The binder covers a mostly helical surface of an amidohydrolase from Actinomycetota, where methionine and tyrosine side chains lie among charged ones. The binder is a nanobody, and both chains are numbered sequentially, without an antibody numbering scheme.

Target sequence: MAGIHDVNVIDLVTHFPESGEYALIMIETRPWTDSPEQLFQLREKINNYAMFAMDEGMIRAYPQAAGKPLCIRLDCPNPPSTQVAGLIEHARQYLADYKIRFVVNVLG

Starting nanobody: QLQLVESGGGLVQAGGSMRLSCAASGSISNYIMGWHRQAPGKQRELVAAIARGATTYDDSVKGRFTISRDNTKNTVYLQMNSLKVEDTAVYYCARRGGLDRGADYWGQGTQVTVSS

Co-folded model of the target and the binder:
Amino acid sequence: MAGIHDVNVIDLVTHFPESGEYALIMIETRPWTDSPEQLFQLREKINNYAMFAMDEGMIRAYPQAAGKPLCIRLDCPNPPSTQVAGLIEHARQYLADYKIRFVVNVLG
Amino acid sequence: QLQLVESGGGLVQAGGSMRLSCAASGSISNYIMGWHRQAPGKQRELVAAIARGATTYDDSVKGRFTISRDNTKNTVYLQMNSLKVEDTAVYYCARRGGLDRGADYWGQGTQVTVSS
């Protein structure tokens, strides 16, 4: 099942034609609890998404993404806690070195 | 303690080519590796990065520079072609630790000087 608990899966890939951006979307359906397991899963998911964004498999599967701007998007049911927000800010700084935006989309 | 040692820098005329090497004392295969550069009076900037086989490049070097890696030798390379005076900098190799895979590691740097 897709979601942050499955850290080795890219949950969704989509293209935004108006911006030209490709988005790698990770989905969290559980509320934020700040459990060590959930925080670990989020960190690993982000690390794996960064590796996938840089992988030859990404360009082979989505050749139209070559040279286009990339973002990683987290879809989640409620606003991140203080601990999760801190992890996200660290992720934004890390991913900026690779020209990858990190965006949070709160669904509920 | 991971060590990264750069080599291959030196003086080269504009239009020339140079290959940099970065030898790591440990495994690099599960890490994003990068080359960064710092020109005099400027901030260190990313030049190129490589994961397992995919690469990204700063726009100023696209089509001229190629990053590659040999995981069996724990070595990363930067092939630099069509060099310009503005490529003059100290070039640093990095192993990026990500969010919780330990610290970033940096080499001591190798000077590349491009003369007109």

At the start, the nanobody's CDR1 and CDR2 loops rest against target M51, M54 and Y98, while CDR3 reaches target R43, N47 and Y94. Every structure here, and every gain, loss or neutral effect, is a computational estimate and not a measurement. Each step is compared with the working design, the best variant up to that point.

## Step 1: R101N

With R101N in CDR3, would the binder hold the target more firmly?

Prediction: No, less firmly. The arginine forms a salt bridge with target E44 and lies against target N47. The asparagine cannot be placed reliably, so the contacts leave the cause of the loss unsettled. R101 stays.

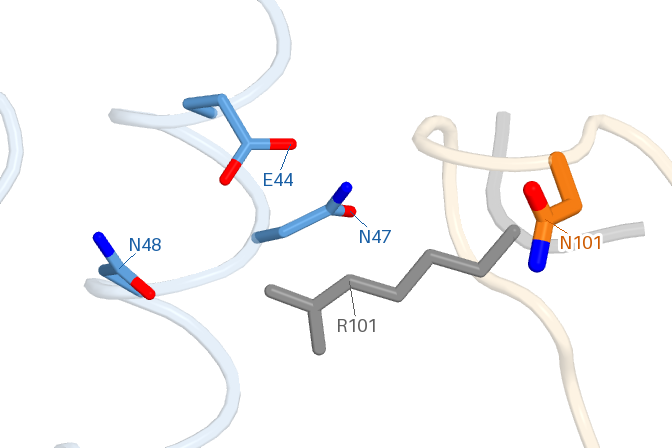
R101N near target E44, N47 and N48, with the old side chain gray, the new one orange and target residues blue. Here and below, any dashes link polar atoms that lie close in one sampled model; only those that persist from model to model count as bonds in the text.

## Step 2: R101P

Is binding better after R101P, or not?

Prediction: Not better; about the same. Proline gives up the salt bridge to target E44 and makes no lasting contact, while binder D59 gains a salt bridge to target K99. The E44 pairing thus appears dispensable, and its loss alone is unlikely to explain step 1. The working design keeps R101.

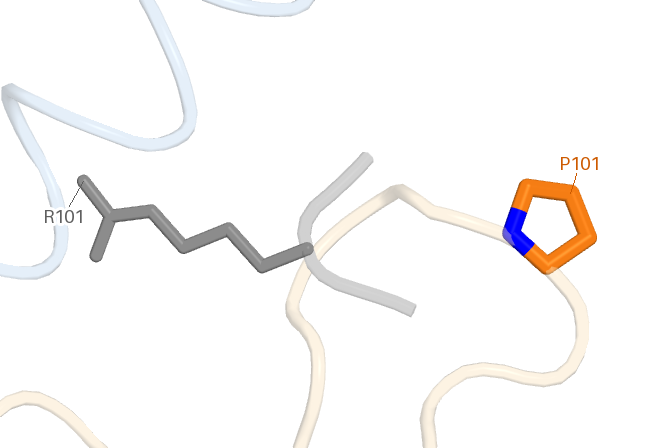
R101P, with the old binder laid onto the new pose and no target residue near enough to draw.

## Step 3: G98M

Is the CDR3 replacement G98M worth making?

Prediction: Probably not; binding is expected to fall. The glycine only grazes target N47 and Y94, and the methionine's position is uncertain. The loop may need glycine's small size or backbone freedom here. G98 is retained.

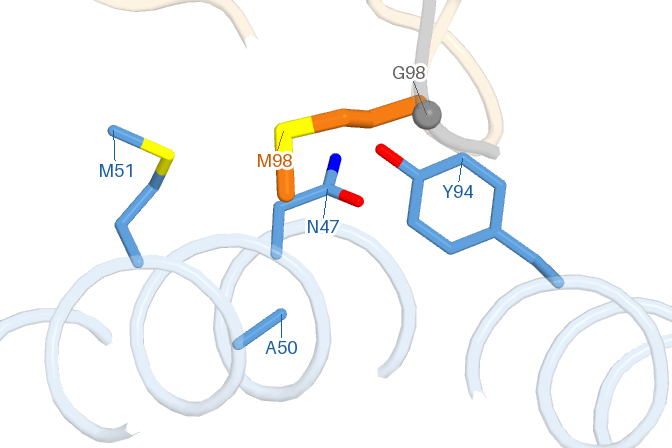
G98M beside target N47, A50, M51 and Y94.

## Step 4: T55W

Does T55W in CDR2 weaken or strengthen the association with the target?

Prediction: It does neither. The threonine hardly reaches target M54, and tryptophan has no well-defined placement. A large aromatic ring seems to find nothing useful to cover from this position, and T55 stays.

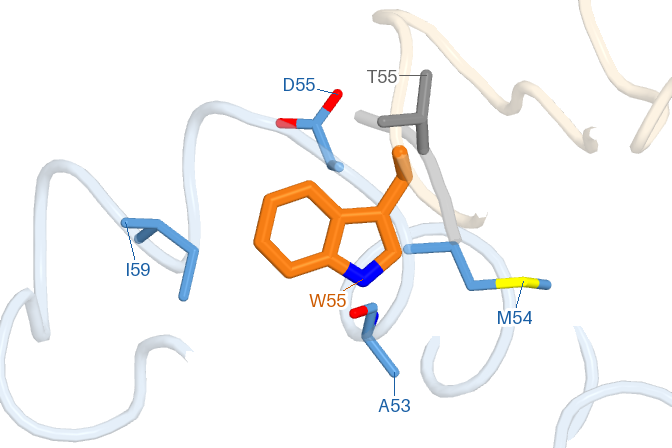
T55W with target A53, M54, D55 and I59.

## Step 5: Y31N

How would you describe the impact of Y31N, in CDR1, on binding?

Prediction: Negative, most likely. The tyrosine makes only glancing contact with target M51, and where the asparagine sits is unclear. So little contact does not explain the loss, though the ring might help shape the loop. Y31 remains.

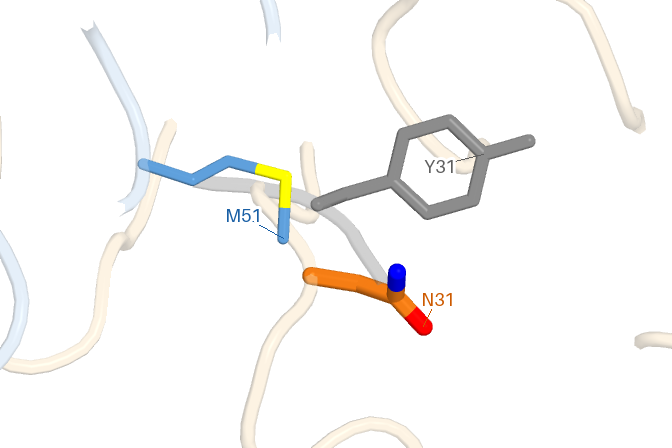
Y31N next to target M51.

## Step 6: R96K

Would the binder grip the target more firmly with R96K in CDR3?

Prediction: No, about as firmly as before. The arginine lies against target Y94 and forms a salt bridge with target D97. Lysine keeps the positive charge and might serve similarly, but its modelled position is too uncertain to tell. The replacement is set aside.

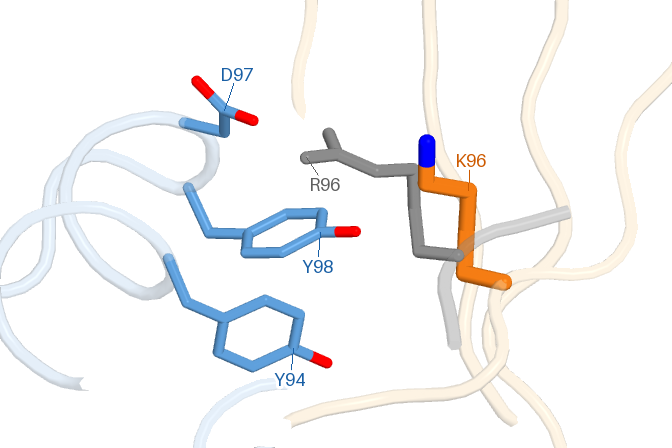
R96K with target Y94, D97 and Y98.

## Step 7: R96S and L99V

Is binding better after the paired CDR3 replacements R96S and L99V, or not?

Prediction: Better, yes. S96 trades arginine's packing and salt bridge for a hydrogen bond to target Y94. Like the leucine before it, V99 nestles among target R43, I46, A91 and Y94, with a backbone hydrogen bond to N47. It adds packing against target N47 and L87 and loses H90.

Elsewhere, binder R52 meets target D55, and binder D59 pairs with target K99. Target E44 loses both its salt bridge with binder R101 and its unfavorable closeness to the like-charged binder D100. The smaller side chains may let the loop settle better, but neither can be credited alone. Both enter the working design.

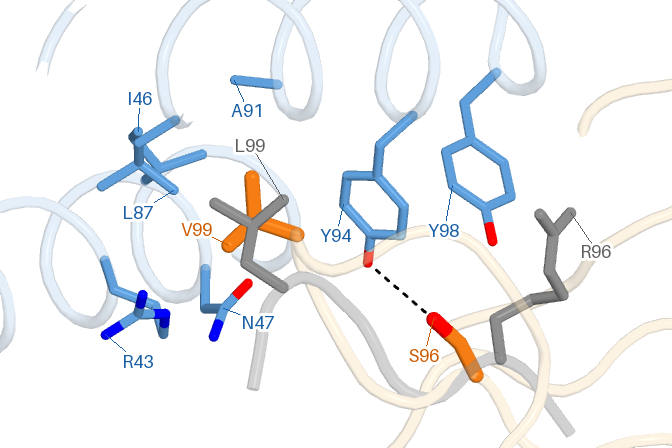
R96S and L99V among target R43, I46, N47, L87, A91, Y94 and Y98.

## Step 8: A54L

Consider A54L in CDR2. Is it worth it?

Prediction: Probably, yes; a gain in binding is expected. Leucine keeps alanine's packing and backbone hydrogen bond with target M54, and extends to target D55, E56 and I59. Binder R52 also gains a backbone hydrogen bond to target E56. The longer nonpolar side chain plausibly buries more of this patch. L54 is carried forward.

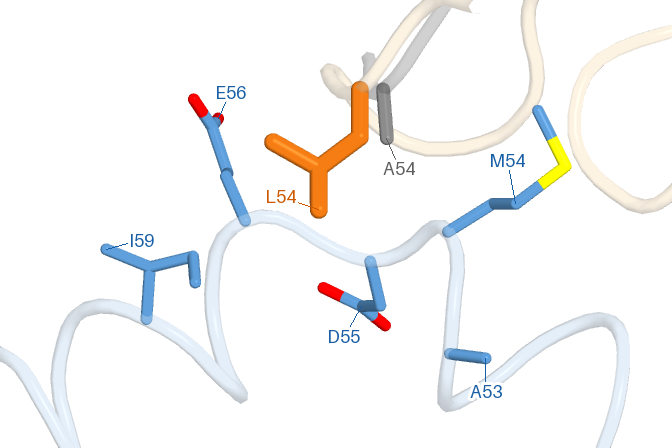
A54L beside target A53, M54, D55, E56 and I59.

## Step 9: L54S

Does the L54S variant weaken or strengthen the association?

Prediction: It weakens it greatly. Leucine spans target M54, D55, E56 and I59, whereas the small, polar serine cannot be located with confidence. This working design appears to depend on leucine's packing, and it keeps L54.

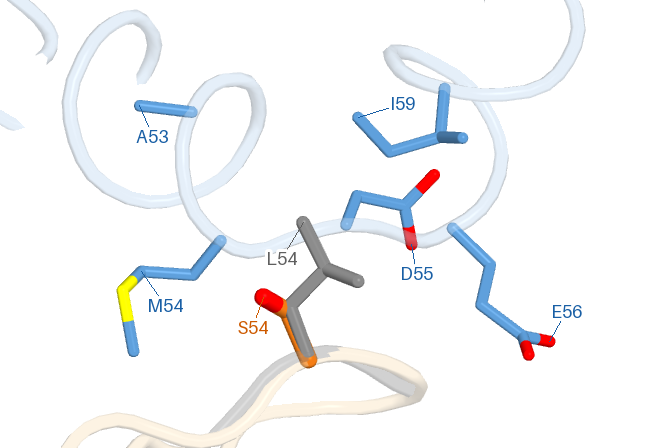
L54S with target A53, M54, D55, E56 and I59.

## Step 10: D100Q

What impact on binding would you expect from D100Q in CDR3?

Prediction: Strongly negative, most likely. The aspartate sits against target R43 and forms a salt bridge with it. Glutamine, whose placement is unresolved, can make hydrogen bonds but is neutral, so the missing charge pair is a likely cause. D100 stays.

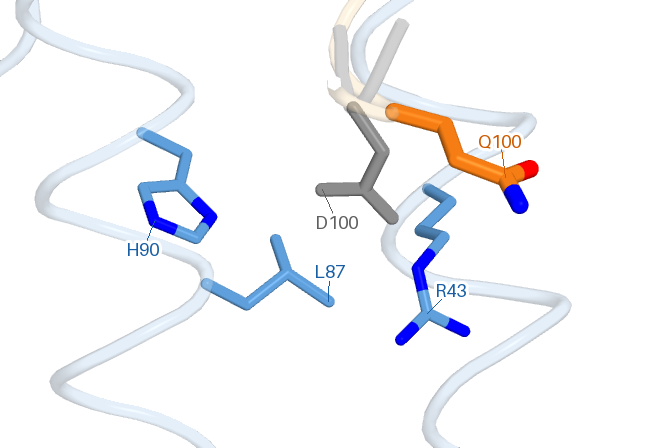
D100Q near target R43, L87 and H90.

## Step 11: T56V

With T56V in CDR2, would the binder hold on more firmly?

Prediction: Yes, more firmly. The threonine touches target Y98 and K99, while valine lies against target M54 and Y98. The two are similar in shape, but valine has a methyl in place of the hydroxyl, which probably suits the methionine and the aromatic ring better. V56 joins the working design.

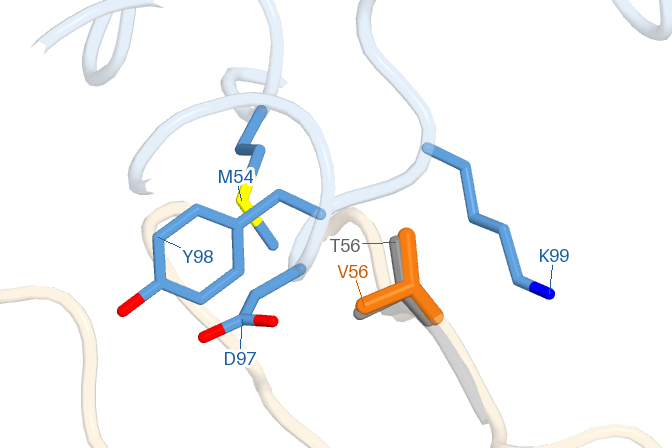
T56V among target M54, D97, Y98 and K99.

## Step 12: A51G

Is binding better after A51G in CDR2, or not?

Prediction: Better, yes. Alanine rests on target M51 and M54, while glycine only brushes M54. Farther off, binder V99 gains contact with target H90. The reduced local contact does not explain the gain, although removing a methyl may let the binder seat itself differently. G51 is adopted.

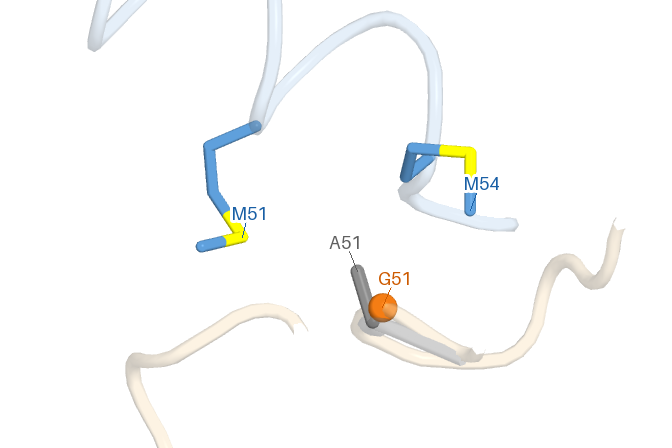
A51G next to target M51 and M54.

## Step 13: V99N

Would V99N in CDR3 be worthwhile?

Prediction: Probably not; binding is expected to fall sharply. Valine fits among target R43, I46, L87, H90, A91 and Y94, and its backbone bonds to N47. Asparagine keeps only a faint touch on R43, probably because its polar amide suits this largely nonpolar pocket poorly.

The effect spreads. Binder N30 and Y31 gain contact with target N47, and binder I32 with target A50. Meanwhile binder L54, D59 and S96 lose their links to target I59, K99 and Y94, respectively. V99 is kept.

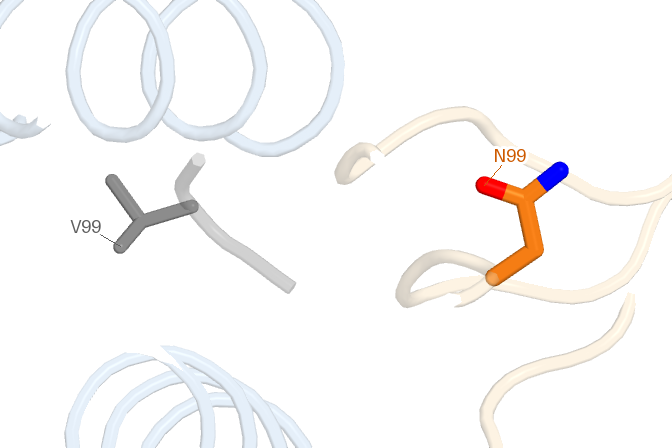
V99N, with the old binder superimposed on the new pose and no target residue within drawing range.

## Step 14: S96I

Does S96I in CDR3 strengthen the association, or weaken it?

Prediction: It weakens it. Serine's hydrogen bond to target Y94 disappears, and isoleucine offers only marginal contact with target Y98. Since the long arginine and lysine side chains were accommodated earlier, lost polarity or branching near the backbone may matter more than size. S96 remains.

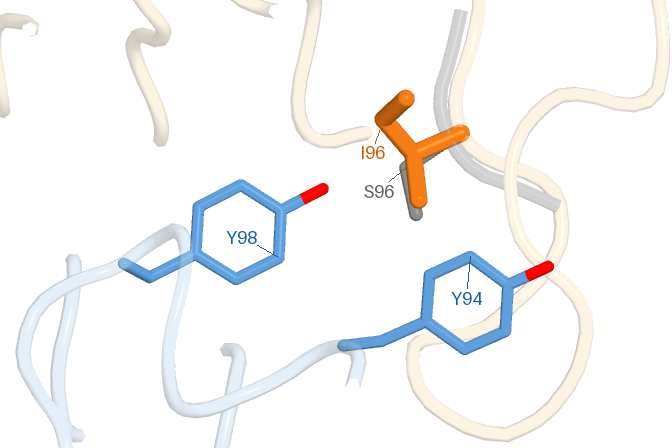
S96I beside target Y94 and Y98.

## Step 15: L54S

How would you describe the impact of L54S now that the working design includes V56 and G51?

Prediction: Negligible, most likely. Serine preserves the packing and backbone hydrogen bond with target M54. It gives up leucine's packing against target D55, E56 and I59, but forms a hydrogen bond to the E56 backbone.

The same replacement brings a large predicted loss in step 9. V56 and G51 may support CDR2 so that a polar bond can stand in for packing, though their separate roles are untested. L54 stays.

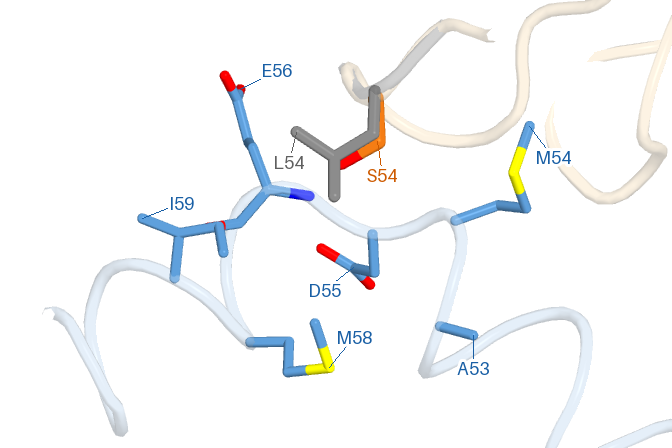
L54S with target A53, M54, D55, E56, M58 and I59.

## Step 16: G98P

Would G98P in CDR3 give the binder a firmer hold?

Prediction: No, a looser one. Glycine lightly touches target N47 and Y94, and proline just as lightly touches R43 and Y94. The neighboring binder V99, however, loses its packing against target R43, L87 and H90. Proline's rigid backbone may draw that valine partly out of its pocket. G98 is retained.

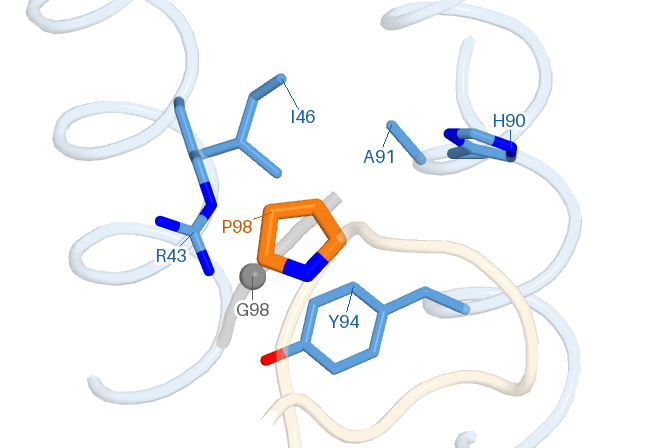
G98P near target R43, I46, H90, A91 and Y94, with the old binder laid onto the new pose.

## The resulting design

The best variant overall is the working design from step 12, carrying A51G, A54L, T56V, R96S and L99V. It is predicted to bind far better than the start, and its interface is modelled with confidence.

Final nanobody: QLQLVESGGGLVQAGGSMRLSCAASGSISNYIMGWHRQAPGKQRELVAAIGRGLTVYDDSVKGRFTISRDNTKNTVYLQMNSLKVEDTAVYYCARSGGVDRGADYWGQGTQVTVSS

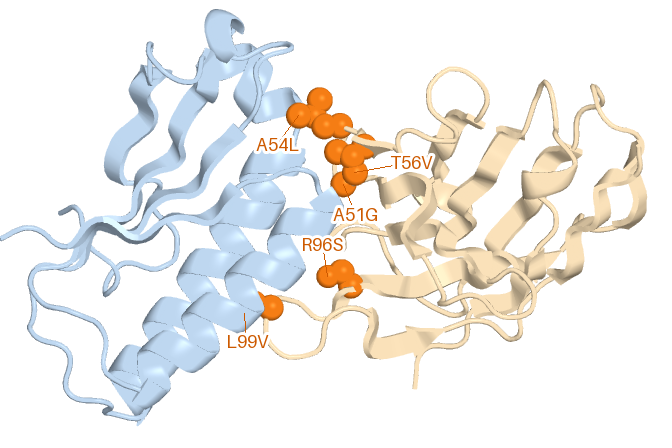
The whole final complex, with the target pale blue, the binder pale orange and side chains that differ from the start as orange spheres.

## What this target wants

In CDR3, the predictions favor a compact nonpolar side chain at 99, in the pocket lined by target I46, L87, A91 and Y94, and a negative charge at 100 facing target R43. Alongside valine at 99, they favor serine at 96 for its hydrogen bond to target Y94, and glycine at 98.

In CDR2, they favor glycine at 51, valine at 56 against target M54 and Y98, and backbone hydrogen bonds from positions 52 and 54. Leucine is the safer choice at 54, since serine matches it only in the later background. Binder I32, L46 and A49 also cover target Y98, and binder D59 pairs with target K99, though none of these positions is varied.

The predictions argue most strongly against a polar amide at binder position 99 and against removing the charge at 100. They also disfavor methionine or proline at 98, isoleucine at 96, and asparagine at 31 or 101.